A proline sits in a loop of Immunity protein 22, from the Terrabacteria group, flanked by a valine and a phenylalanine. That loop, its neighboring helical turns and loops, and the adjacent strands form the site for a nanobody. The structures here are computed, and so is every effect on binding, which reflects how a structure prediction model judges the interface.

The target sequence, possibly one domain of the protein, is: MSGTEHLQKHQIHVWVGTYTGDDDTWSHYFDQDEYGADCGFCTDTGMEWFDYDFFAEYNAGEVLKVEDVLLEVPFSEQFEDELFAACLQYGVKRATHCVSLMDFDGSAKPGQAYNQLVYVGAFKAMA

The starting nanobody is: EVQLVESGGGLVQAGDSLRLSCTASGRISSSALTAWFRQAPGKEREFVSVIRESRGKTDYADSVRGRFSISADSAKNTVYLQMNSLKPEDTAVYYCAVNQMSFFFGRDQPGLYKHWGQGTQVTVSS

Residues are numbered sequentially along each chain, without an antibody numbering scheme. Each round makes one or more replacements in the baseline, the best design so far.

The first round replaces R with L at position 27, in CDR1, and predicted affinity moves downward. The binder's R27 hydrogen-bonds to the backbone of target N59 and lies against A60 and G61. Leucine, shorter and without a side-chain donor, only grazes them, and binder S29 also loses target Y58. The arginine probably tethers this loop, and it stays.

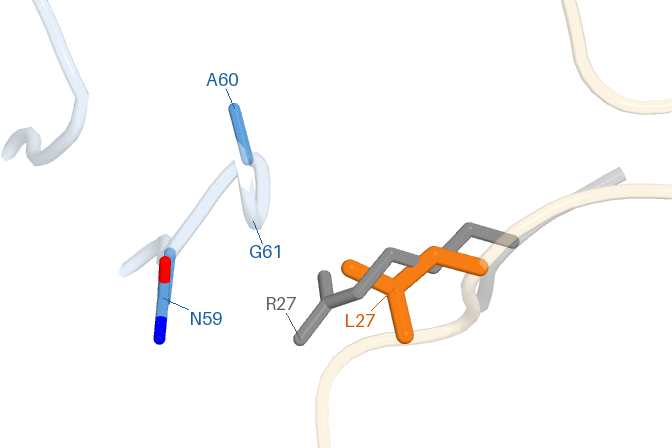
R to L at position 27 beside target N59, A60 and G61, with the old side chain gray, the new one orange and target residues blue. The close-ups each come from a single predicted structure, whose polar contacts are dashed; a bond that most other predictions lack is treated as absent in the text.

With R to D at position 52, in CDR2, and M to F at position 101, in CDR3, the modelled interface is about equal to the baseline's. Binder R52 has little contact to lose. M101 lies among target A56 to Y58, E72 to P74 and C98 to S100, and phenylalanine keeps all but V99 and S100. Binder R55 gains hydrogen bonds to the target backbone, so gains and losses may cancel. Neither replacement is kept.

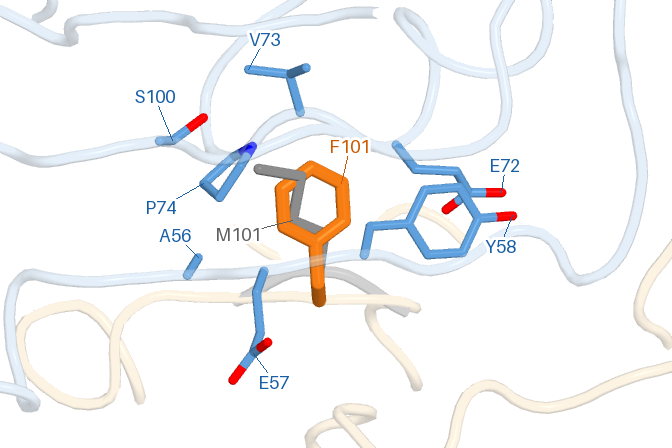
M to F at position 101, with target A56 to Y58, E72 to P74 and S100.

When it comes to M to P at position 101 and F to A at position 103, predicted binding gets far worse. Binder F103 normally nestles among target I12, F54 to A56, P74, F75 and S100 to M102. The variant cannot be placed reliably on the target. Lost nonpolar bulk and proline's backbone constraint are both plausible causes, and the pair is discarded.

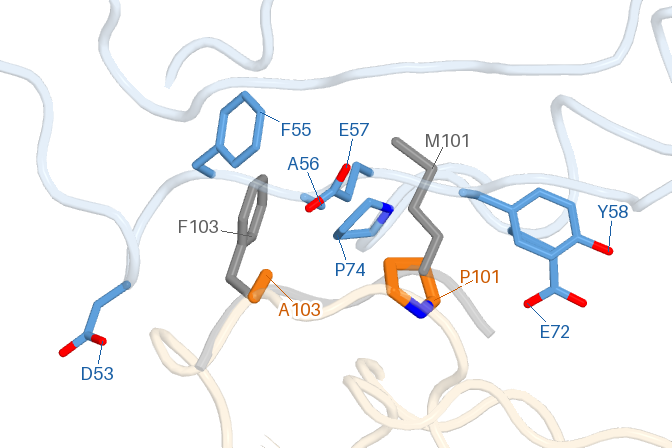
M to P at position 101 and F to A at position 103, near target F55, A56, Y58 and P74.

Binding with S to N at position 102 is predicted to hold. Both side chains merely brush target F55, A56 and P74, which suggests that this CDR3 side chain contributes little. Serine remains.

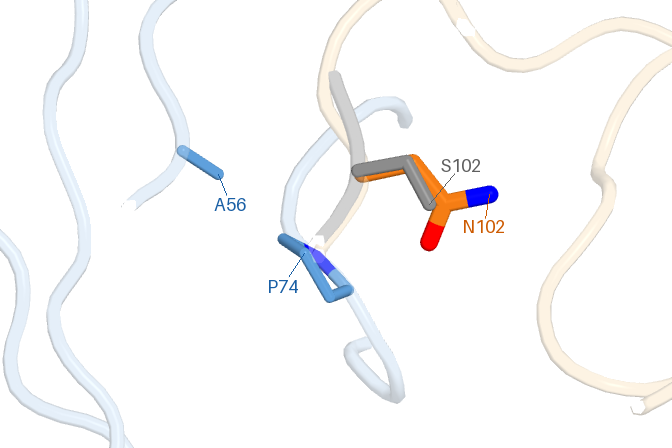
S to N at position 102, beside target A56 and P74.

Under M to K at position 101, computed affinity falls. Lysine leaves most of methionine's contacts to hydrogen-bond with target S76 and the backbone of L71. The binder shifts, its R107 gaining a salt bridge to target D53 while its R27 loses its hold. A positive charge seems poorly suited to the largely nonpolar recess that methionine fills, and the baseline stands.

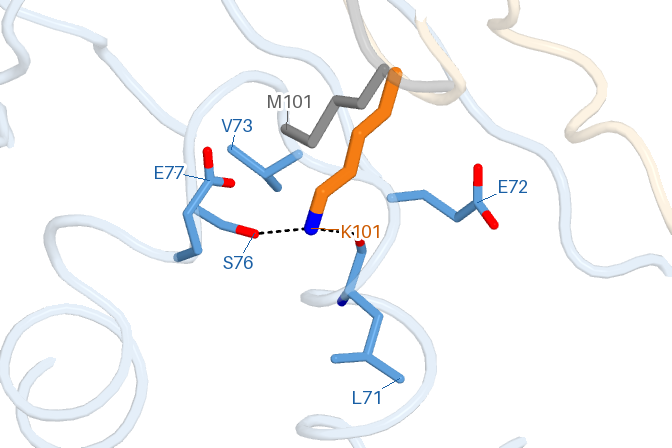
M to K at position 101, with the old binder laid onto the new pose, near target L71, E72 and S76.

For F to A at position 105, in CDR3, the predicted interface is better than the baseline's. The main-chain hydrogen bond to target D53 survives, as does contact with F54, while packing against target M102 gives way to packing against D53. A small side chain may let the loop settle more comfortably, although the contacts alone do not explain the gain. A105 enters the baseline.

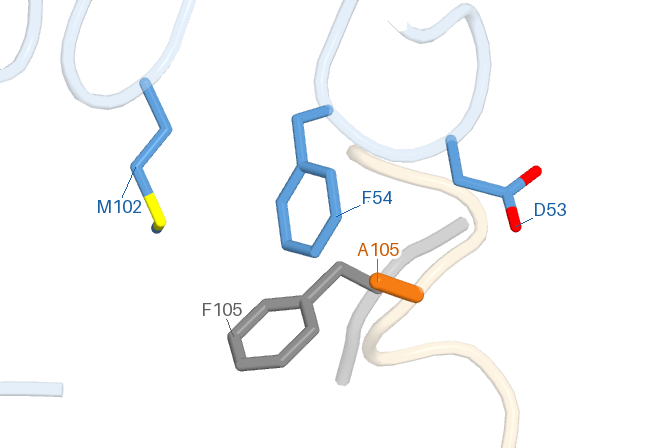
F to A at position 105, with target D53, F54 and M102.

As for M to A at position 101, modelled binding gets worse. Of methionine's many partners, alanine retains only target E72. The emptied space between the target's strands and its P74 loop probably accounts for the loss in this design, so methionine stays.

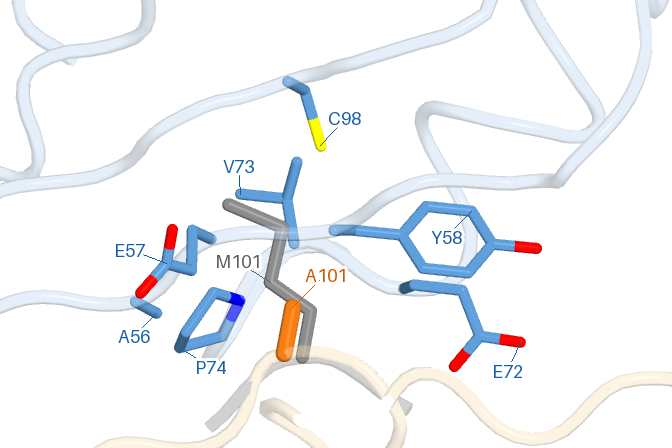
M to A at position 101, among target A56 to Y58, E72 to P74 and C98.

Predicted binding with F to L at position 103 worsens sharply. Leucine still meets target F54, F55, P74 and M102 but loses I12, A56, F75, S100 and L101. A new salt bridge from binder K114 to target E77 does not compensate. Being hydrophobic is apparently not enough here, and the pocket seems to favor the reach and flat shape of the ring. F103 is retained.

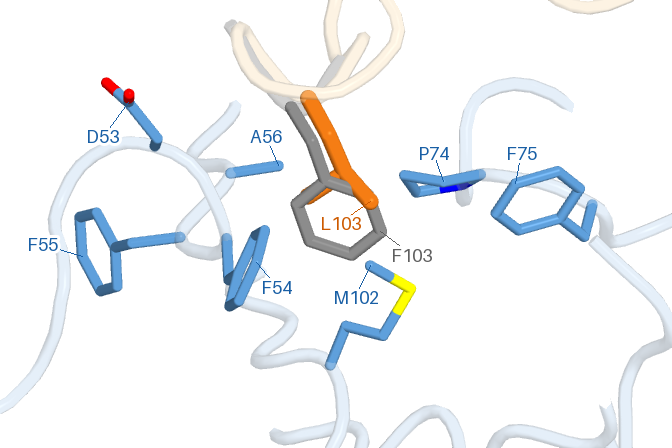
F to L at position 103, amid target F54, F55, A56, P74, F75 and M102.

Under M to H at position 101, predicted affinity scarcely moves. Histidine keeps all of methionine's partners and adds hydrogen bonds to target S100 and the backbone of A56. Those bonds may only repay the cost of removing a polar ring from water. The baseline is unchanged.

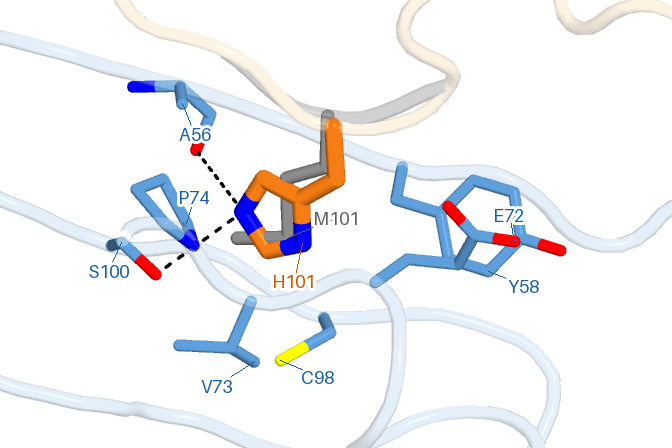
M to H at position 101, with target A56, Y58, P74 and S100.

With M to A at position 101 and F to M at position 103, the computed interface is worse than the baseline's. Alanine hardly reaches the target, and the new methionine misses target I12, F55, F75 and L101. Binder S31 also loses its packing on target E57. Since alanine alone already lowers predicted binding, the methionine's share is uncertain. Both replacements are dropped.

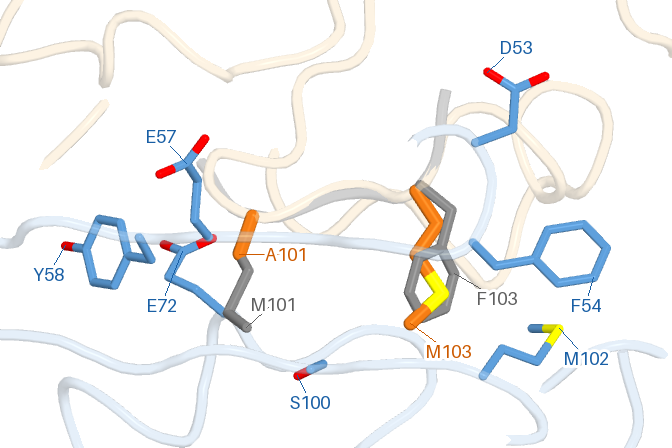
M to A at position 101 and F to M at position 103, near target F54, Y58, E72 and M102.

When it comes to G to F at position 106, in CDR3, predicted binding gets better. Glycine makes no lasting contact, whereas phenylalanine rests against target F54, F75, M102 and A127. The ring probably helps by covering this nonpolar patch, which borders the pocket of binder F103. F106 joins A105 in the baseline.

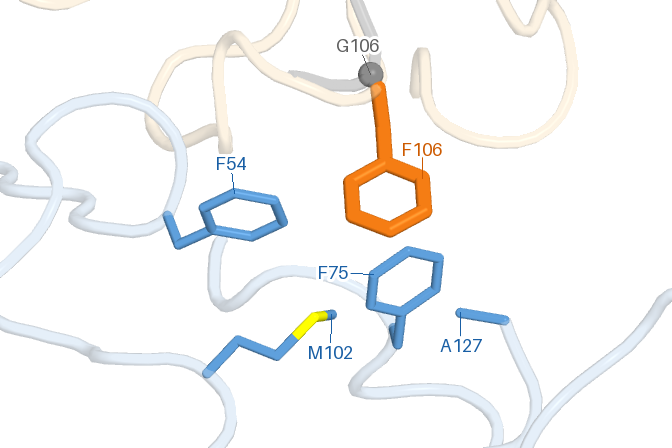
G to F at position 106, against target F54, F75, M102 and A127.

Binding with M to A at position 101, now alongside F106, is predicted to hold. Alanine touches only target P74, and the binder's salt bridge from R55 to target E57 disappears. The same replacement is costly without F106, so the added ring may make the interface less dependent on position 101. With nothing gained, methionine remains.

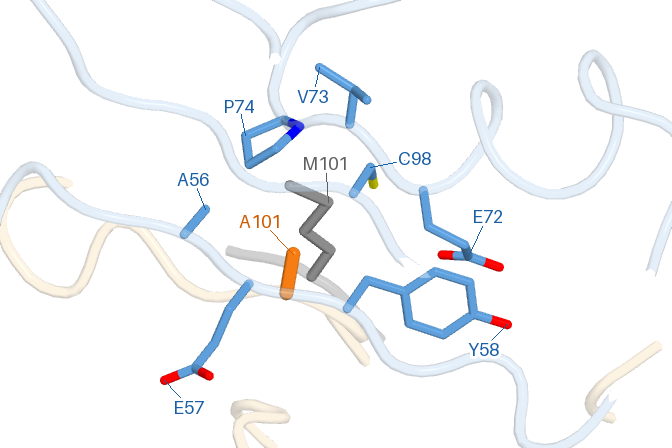
M to A at position 101, near target A56, Y58, E72 and P74.

Under Q to V at position 100, in CDR3, modelled affinity stays level. Valine lies against target Y58 and E72 as glutamine does, suggesting that the amide is dispensable. Binder K114 gains a salt bridge to E72 while R27 loses its contacts, possibly an even trade. Glutamine is kept.

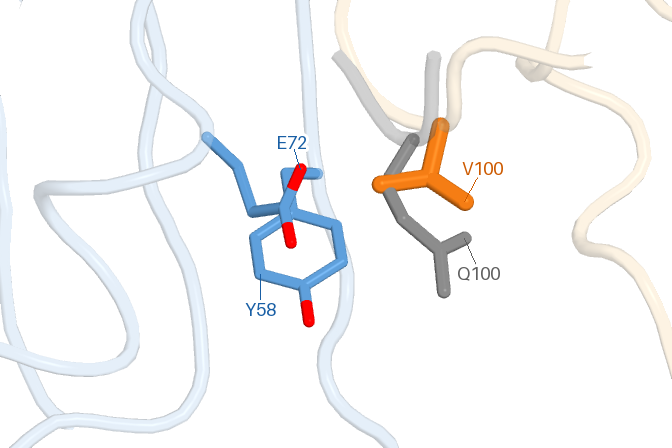
Q to V at position 100, beside target Y58 and E72.

For S to T at position 29, in CDR1, and R to T at position 55, in CDR2, the predicted interface roughly matches the baseline's. T29 preserves the contact with target Y58. T55 gives up arginine's packing on target Y52 and its salt bridge to E57, while binder R27 gains a hydrogen bond to the backbone of target A60. The lost contacts appear expendable in this combination, but neither replacement is adopted.

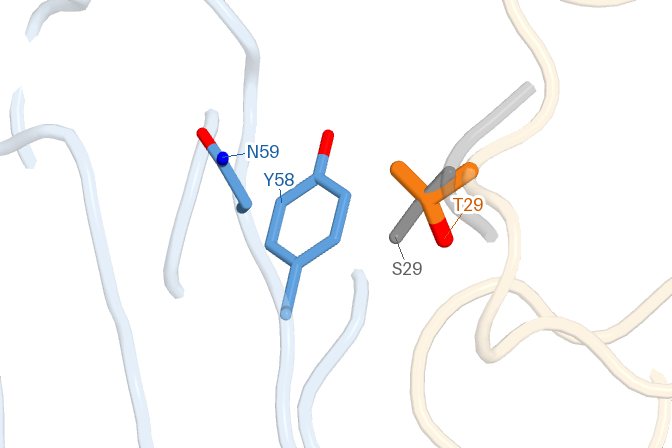
S to T at position 29, near target Y58 and N59.

As for F to W at position 104 and L to F at position 112, both in CDR3, computed binding gets better. W104 keeps the main-chain hydrogen bond and packing with target D53. F112 extends leucine's contact with target F75 to P74, and aromatic rings often pack well against proline. That may outweigh small losses at target E57 and I12, but the two replacements cannot be credited separately. Both are carried forward.

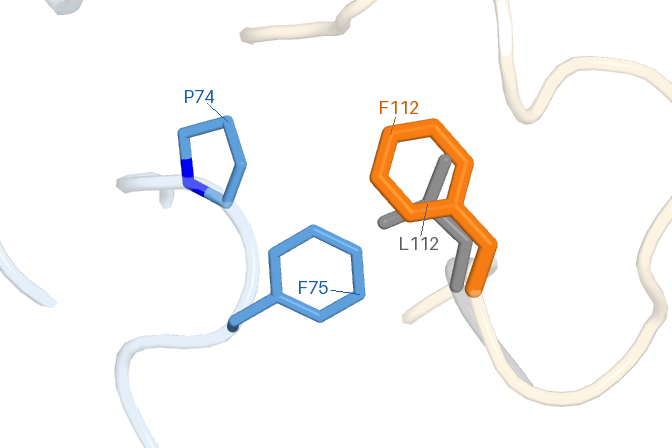
L to F at position 112, against target P74 and F75.

The best design carries W104, A105, F106 and F112, and its confidently modelled interface is predicted to be far better than the starting one. Its sequence is: EVQLVESGGGLVQAGDSLRLSCTASGRISSSALTAWFRQAPGKEREFVSVIRESRGKTDYADSVRGRFSISADSAKNTVYLQMNSLKPEDTAVYYCAVNQMSFWAFRDQPGFYKHWGQGTQVTVSS

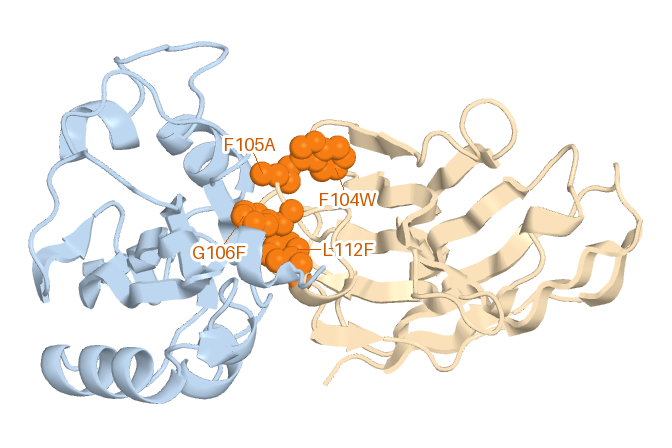
The final complex, with the target pale blue, the binder pale orange and the side chains that differ from the start as orange spheres.

The predictions favor a binder whose CDR3 covers the nonpolar surface around target F54, P74, F75 and M102 with aromatic rings. Phenylalanine at position 103 is central, and another at 106 extends the coverage. Alanine is preferred to phenylalanine at 105, while W104 and F112 are favored as a pair. Position 101 suits methionine or a similarly bulky uncharged residue, though it tolerates alanine once F106 is present.

Around this core, the favored design keeps R27 against the backbone of target N59, main-chain bonds from positions 104 and 105 to target D53, and the untested polar contacts of binder S31, K57, K114 and H115. The predictions argue against a smaller side chain at 103, lysine at 101 and leucine at 27, and most strongly against leucine at 103 or the pairing of P101 with A103.